User: What is the starting design, and how does it sit on its target?
The target is an Smr domain-containing protein from an Acidobacteriota bacterium, possibly just one domain of it: MKRDPGTTVKACIVCGNDIEDTEWQCPFCKSPQPSQATKGSFASPRKEQIRTVNLKEGLPVVEDALSSMRREISDARACRVKVLKLVHGYGSTGTGGKIKQAVQVELASMHLQGQIRMYVVGDDYAVSVAGQELRARYPELLRSRRQDFENRGITFVEL
The starting binder is a 63-residue minibinder: MTERARYVLGRIARLARDNGLSQYEQNVLDALAAMPDRSDDEIEDFLFDALFKVIDYVIERNQ

In silico complex, binder last:
């Protein structure tokens, strides 16, 4: 039974920062949050070109978030997904900033080894050449530009 | 002003300076100064609208 009312947290589905479980709107990015009824039943279509993965689901420690990322990259390749949008957070509370740093370090290594075509951090996504070229290859990405532009809690990976 | 608003204003300033848009940056600062009693949400909405306008400009110039 819960002993700490008011200290329960969840990860924002858009930016990944830790927020209170009762928040319907993220205080960091203002994105609406799903209701209780949709929590945990969020199924991503496995055949789509672009897939979103929330690495903060379940508020994992850094090692578990990295394990999830590796698993999701492998699954995305098997499903012929072209772009992963990784949600990892960026705030100083919880593990958001640590997961972001670890994810970006590992993606840099994967890129140098030829395991991914490229990645672009959300901080650079809007105006960087890499971000503009990614959107040119996958115009569907423009449908969510309000959530994605200047979103420090996400990273895009092209497979 | 919130941390989110400060972040967005800093991004506007950097993009404006990098792209020769100092008059646009000054216009944003002047408009912001004219909002002393506006709520945090109103300030953030204004700054995000201004940010997206400069982003769109930069993207179109780079095509």
């Amino acid at each position: 039974m819960k002993r700490d009312p008011g200290t329960t947290v969840k990860a924002c589905i858009v930016c990944g920062n830790d927020i209170e479980d009762t928040e319907w709107q993220c205080p960091f990015c203002k994105s609406p949050q799903p209701s209780q009824a949709t929590k945990g039943s969020f199924a991503s279509p496995r055949k789509e070109q672009i897939r979103t993965v929330n690495l903060k689901e379940g508020l994992p420690v850094v090692e578990d978030a990295l394990s999830s990322m590796r698993r999701e990259i492998s699954d995305a390749r098997a499903c012929r997904v072209k772009v992963l949008k990784l949600v990892h957070g960026y705030g100083s509370t919880g593990t958001g900033g640590k997961i972001k740093q670890a994810v970006q370090v590992e993606l840099a290594s994967m890129h140098l080894q030829g395991q991914i075509r490229m990645y672009v951090v959300g901080d650079d996504y809007a105006v960087s050449v890499a971000g503009q070229e990614l959107r040119a290859r996958y115009p569907e990405l423009l449908r969510s530009r309000r959530q994605d532009f200047e979103n420090r809690g996400i990273t895009f990976v092209e497979l | 002003m919130t941390e989110r608003a400060r972040y967005v204003l800093g991004r506007i300033a950097r993009l404006a300076r990098d792209n020769g848009l100092s008059q646009y940056e000054q216009n944003v600062l002047d408009a912001l100064a004219a909002m002393p009693d506006r709520s945090d949400d109103e300030i953030e909405d204004f700054l995000f609208d201004a940010l997206f306008k400069v982003i769109d400009y930069v993207i179109e110039r780079n095509q």

Reply: All structures and binding outcomes here are computed predictions, with no experimental measurements behind them. The binder rests its first and third helices against the target. Helix 3 supplies L51, F52, I55, V58 and I59, which cover a patch including the target's A126, V127, F149 and E150. Helix 1 reaches the same patch and a loop around target C29. Salt bridges tie the binder to target K30, R145, E150 and R152. Each candidate is compared with the reference, the best design so far.

User: Binder F52 lies against target R145, R146 and F149. Give me a call on F52Y: keep, cut, or indifferent?

Reply: Cut; predicted binding worsens. The candidate has no reliable placement, so its contacts are unknown. The added hydroxyl may be hard to accommodate where the plain ring fits.

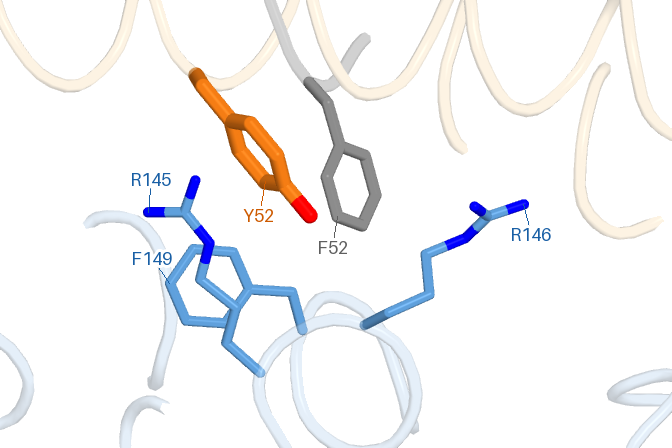
F52Y beside target R145, R146 and F149, with the old side chain gray, the new one orange and target residues blue. Dashes in these pictures mark polar contacts in a single prediction; the text follows the consensus of the predictions, so the two can differ.

User: Binder L15 touches target V127. Does L15R make the binder bind better?

Reply: No, it is predicted to bind worse, and its position on the target becomes uncertain. A charged group is probably a poor neighbor for that nonpolar valine.

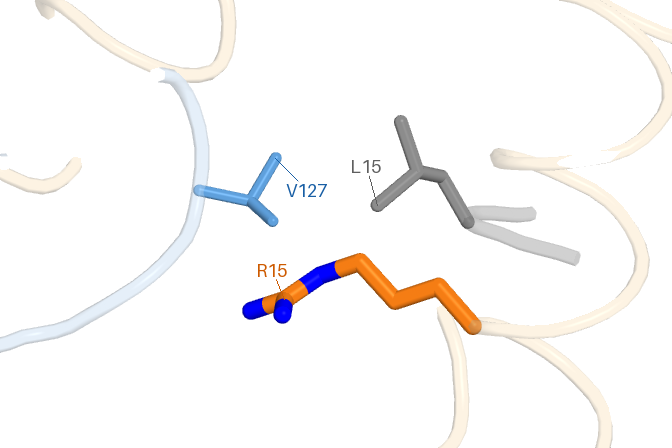
L15R with target V127.

User: Binder V58 also meets target V127. Would dropping V58M mean missing a better binder?

Reply: No, drop it; modelled binding declines, with no dependable bound arrangement. Methionine is still nonpolar, but its long, flexible chain may fit less snugly than a compact, branched one.

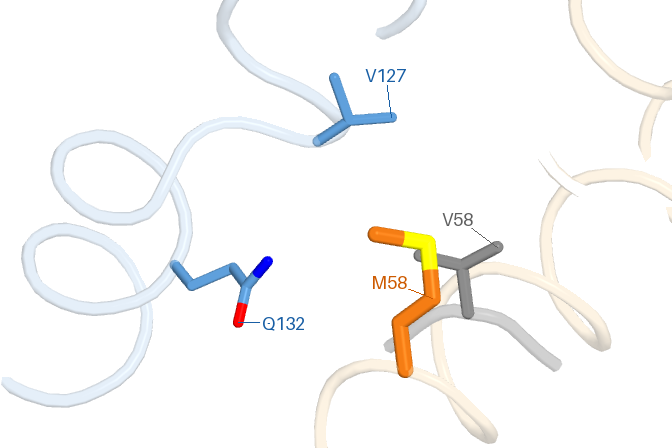
V58M near target V127 and Q132.

User: Binder D56 forms a salt bridge with target R145. What is your call on D56N?

Reply: Cut; binding is expected to weaken. No clear binding geometry emerges. Asparagine keeps roughly the same shape without the negative charge, which suggests that the charge pairing matters.

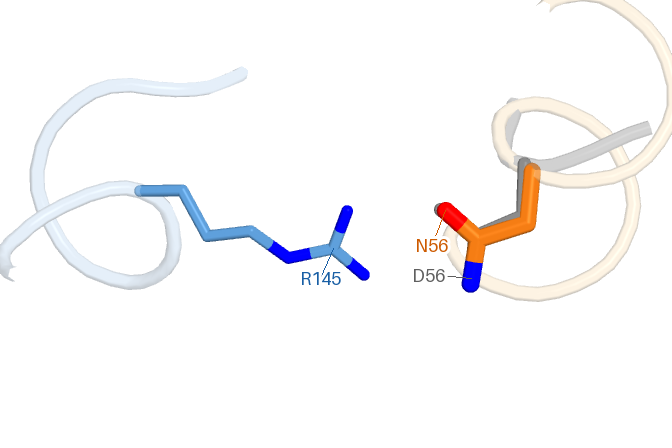
D56N with target R145, the variant laid onto the earlier design's pose.

User: Binder I59 rests against target Q132 and F149. Does I59M improve binding?

Reply: No, predicted binding falls, and the candidate does not settle convincingly on the target. Isoleucine's more rigid, branched shape may suit this spot better.

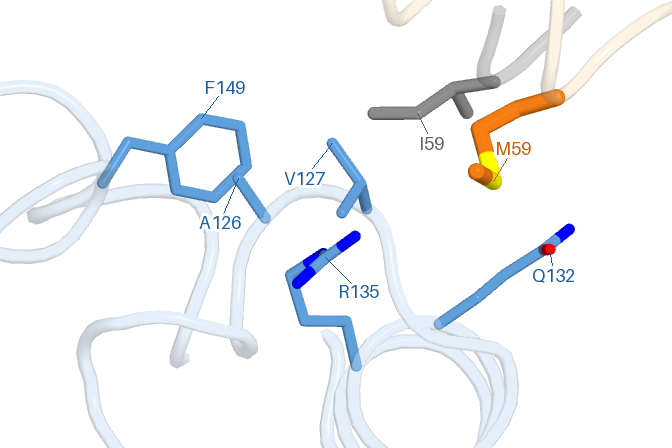
I59M among target A126, V127, Q132, R135 and F149.

User: Binder L51 contacts target E150. If I drop L51F, do I miss a better binder?

Reply: No, drop it; computed binding declines. The complex is too uncertain to read contacts from. Possibly the ring adds bulk without offering the glutamate a polar partner.

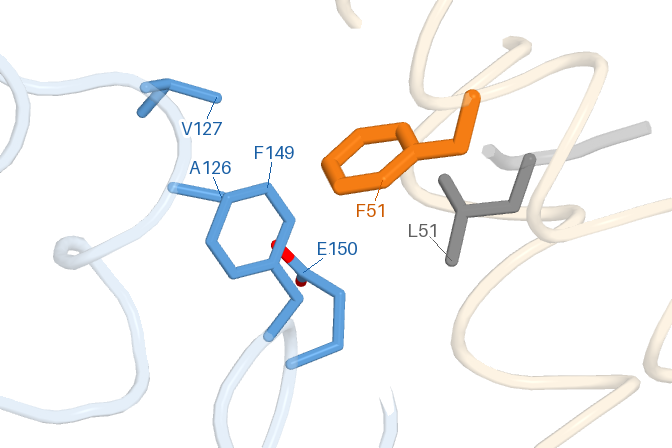
L51F near target A126, V127, F149 and E150.

User: Back to binder L15, which touches target V127. Keep, cut, or indifferent on L15Y?

Reply: Keep; predicted binding improves, and this candidate becomes the reference. Y15 retains the V127 contact, and also lies against target E150 and hydrogen bonds to it. Tyrosine seems to suit both neighbors, offering a ring to the valine and a hydroxyl to the glutamate. The gain comes even though binder E3 loses its salt bridge to target R152 and binder Y7 its hydrogen bond to E150.

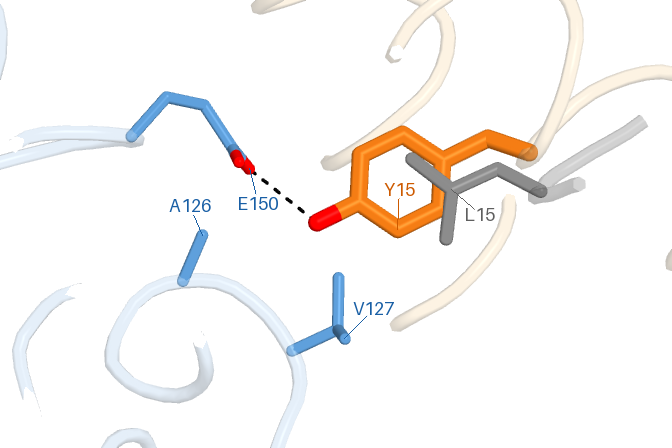
L15Y with target A126, V127 and E150.

User: With Y15 carried forward, does F52P help? The binder's phenylalanine is the one against target R145, R146 and F149.

Reply: No, it is predicted to bind far worse, with no trustworthy placement. Proline removes the ring and lacks the backbone NH that a helix needs, so it probably damages both the contact surface and helix 3.

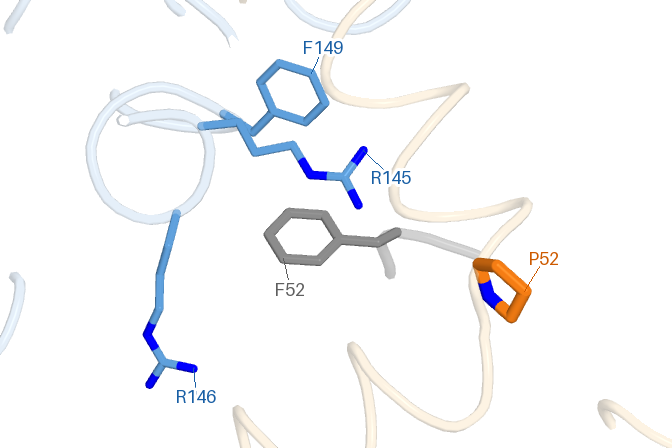
F52P with target R145, R146 and F149, the variant laid onto the earlier design's pose.

User: Binder R11 leans on target E150 and forms a salt bridge with it. Would skipping R11V cost me a better binder?

Reply: No, skip it; modelled binding declines. The binder adopts a different pose, with V11 touching target P139. Valine has neither the reach nor the charge to pair with E150, a pairing that likely helps orient the binder.

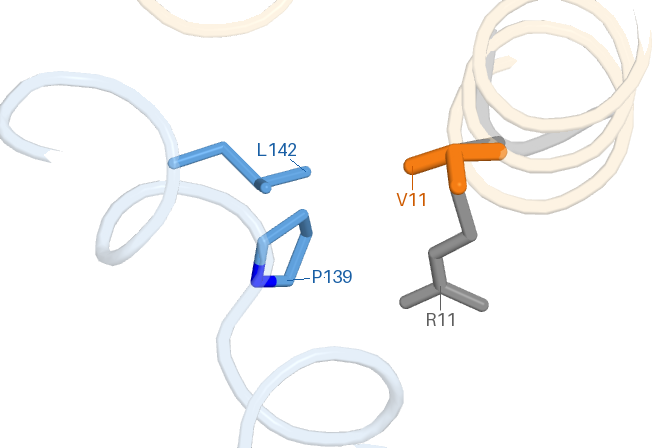
R11V with target P139 and L142, the old binder laid onto the new pose.

User: Binder L51 still contacts target E150. Give me a call on L51Y.

Reply: Indifferent; predicted binding is about flat, so L51 stays. Y51 touches target F149 and E150 and hydrogen bonds to E150, and binder E3 regains its bridge to target R152. However, binder Y15 no longer lies against E150, and binder I55 loses target A126 and V127. The gains and losses appear to cancel. The hydroxyl may explain why tyrosine is tolerated where phenylalanine is not, though the two are tested on different references.

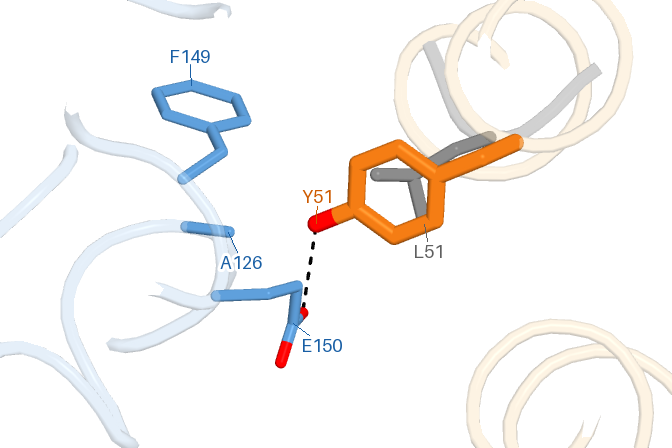
L51Y with target A126, F149 and E150.

User: Binder R4 now touches target C29 and hydrogen bonds to the backbones of C29 and R146, close to R146's positive charge. Does R4Q bind better?

Reply: No, computed binding is far worse, and the binder's placement becomes unreliable. Removing the like charge might look helpful, but arginine's reach and hydrogen bonds to the target backbone probably matter more.

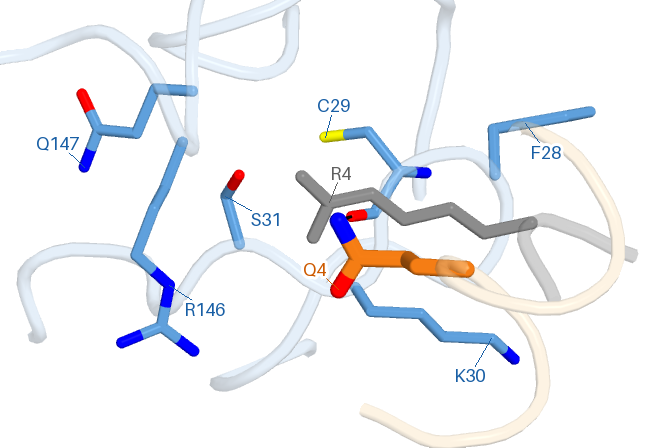
R4Q near target F28, C29, K30, S31, R146 and Q147.

User: I'm tempted to drop V58I, at the binder valine touching target V127. Would that mean missing a better binder?

Reply: Yes, keep it; it is predicted to bind better and joins Y15 in the reference. I58 still touches V127. Isoleucine adds a carbon while keeping the branch near the backbone that methionine lacks, so it may fill the space more closely.

Helix 1 contacts shift too. Binder R4 gains a hydrogen bond to the target's F28 backbone and a contact with K30, giving up its C29 side contact and R146 hydrogen bond. Binder R11 gains a hydrogen bond to the target's D123 backbone, while binder Y7 loses touch with E150.

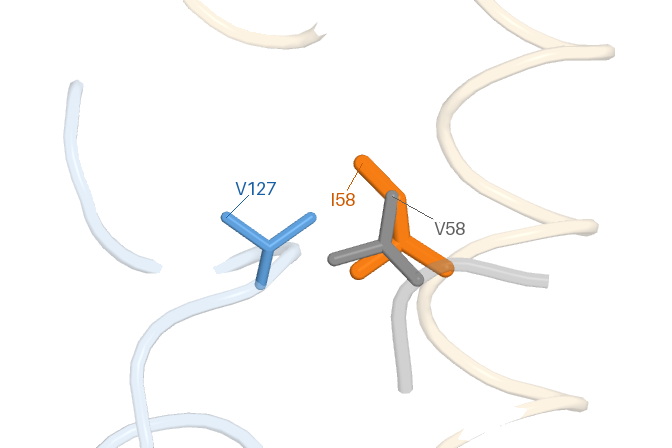
V58I with target V127.

User: Binder Y15 lies against target V127 and E150 and hydrogen bonds to E150. Keep, cut, or indifferent on Y15M?

Reply: Cut; predicted binding worsens sharply. M15 touches only V127. Binder R4 also loses its hydrogen bond to target F28, binder D41 its bridge to target K30, and binder I55 its contact with E150. Like leucine, methionine serves the valine alone, which supports the idea that this position should engage both neighbors.

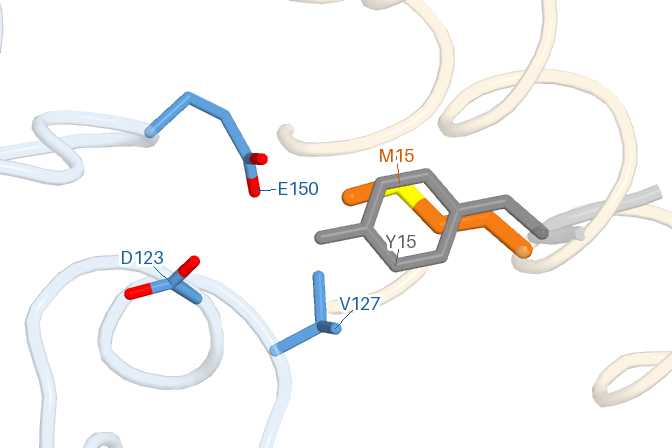
Y15M with target D123, V127 and E150.

User: Binder A16 has no consistent contact with the target. Does A16S improve binding?

Reply: No, it is expected to bind worse. S16 makes no lasting contact either. Binder R4 gains a contact with target C29, and binder Y7 and R11 with E150. Meanwhile R4 loses its F28 hydrogen bond, binder I55 loses E150, and binder I59 loses target F149. The effect looks indirect, perhaps because serine favors a helix less than alanine does.

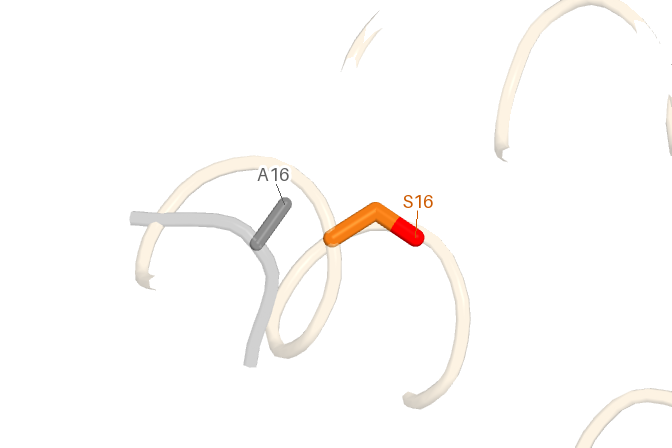
A16S, with no target residue close enough to be drawn.

User: Binder E42 has no consistent target contact either. Would dropping E42A mean missing a better binder?

Reply: Yes, keep it; modelled binding improves, and the reference now carries A42 as well. The alanine also stays clear of the target, so contacts do not explain the gain. It might steady helix 3 or ease repulsion in an acidic stretch of the binder.

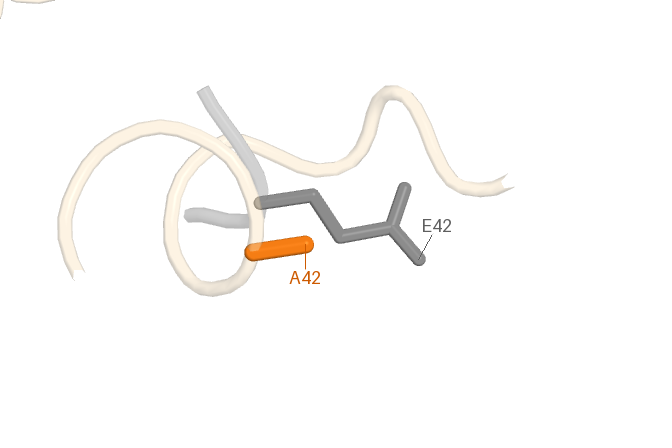
E42A, with no target residue near enough to show.

User: Binder V54 makes no regular contact with the target. Your call on V54L?

Reply: Cut; predicted binding is far worse. L54 makes no regular contact itself, yet the pose shifts. Binder F48 meets target R146, while binder L51 and I55 lose target E150 and binder R4 loses its hydrogen bond to target F28. The larger side chain may disturb how the binder's helices fit together.

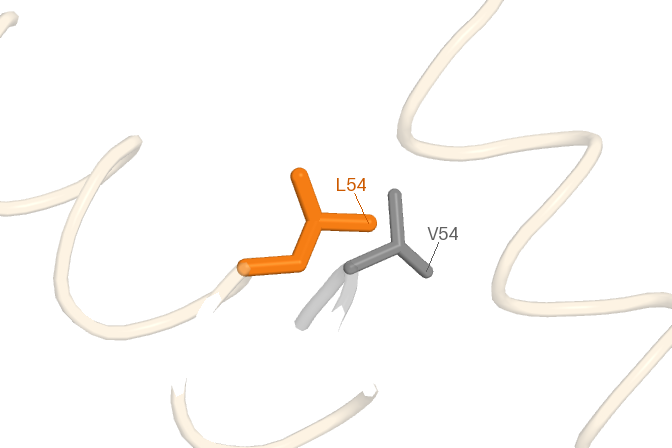
V54L, with no target residue within drawing range.

User: Which design comes out best overall?

Reply: The one carrying L15Y, V58I and E42A. It is predicted to bind far better than the starting design, and its modelled interface is confident.
Its sequence is: MTERARYVLGRIARYARDNGLSQYEQNVLDALAAMPDRSDDAIEDFLFDALFKVIDYIIERNQ

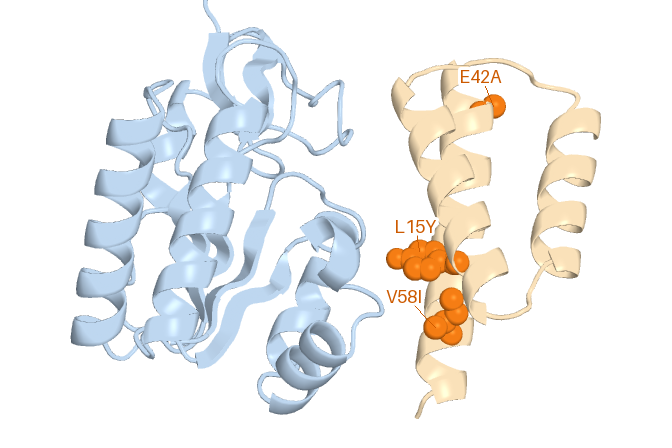
The whole final complex, with the target pale blue, the binder pale orange and the side chains that differ from the start as orange spheres.

User: What does this target want from a binder?

Reply: The predictions favor a closely fitted nonpolar face on helix 3. Phenylalanine at binder position 52 lies against target R145, R146 and F149. Leucine at 51 meets E150, though tyrosine does about as well. Isoleucines at 55, 58 and 59 together cover target A126, V127 and F149, although 55 is never varied.

On helix 1, they favor tyrosine at 15 to span target V127 and E150, arginine at 11 to pair with E150, and arginine at 4 to reach the backbone around target F28. On helix 3, aspartate at 56 supplies a negative charge for target R145, and the untested E44 does the same for K30.

They argue against methionine at binder positions 15, 58 and 59, arginine at 15, phenylalanine at 51, tyrosine or proline at 52, and removing the charge at 4, 11 or 56. Away from the interface, they favor alanine at 42, alanine over serine at 16, and valine over leucine at 54.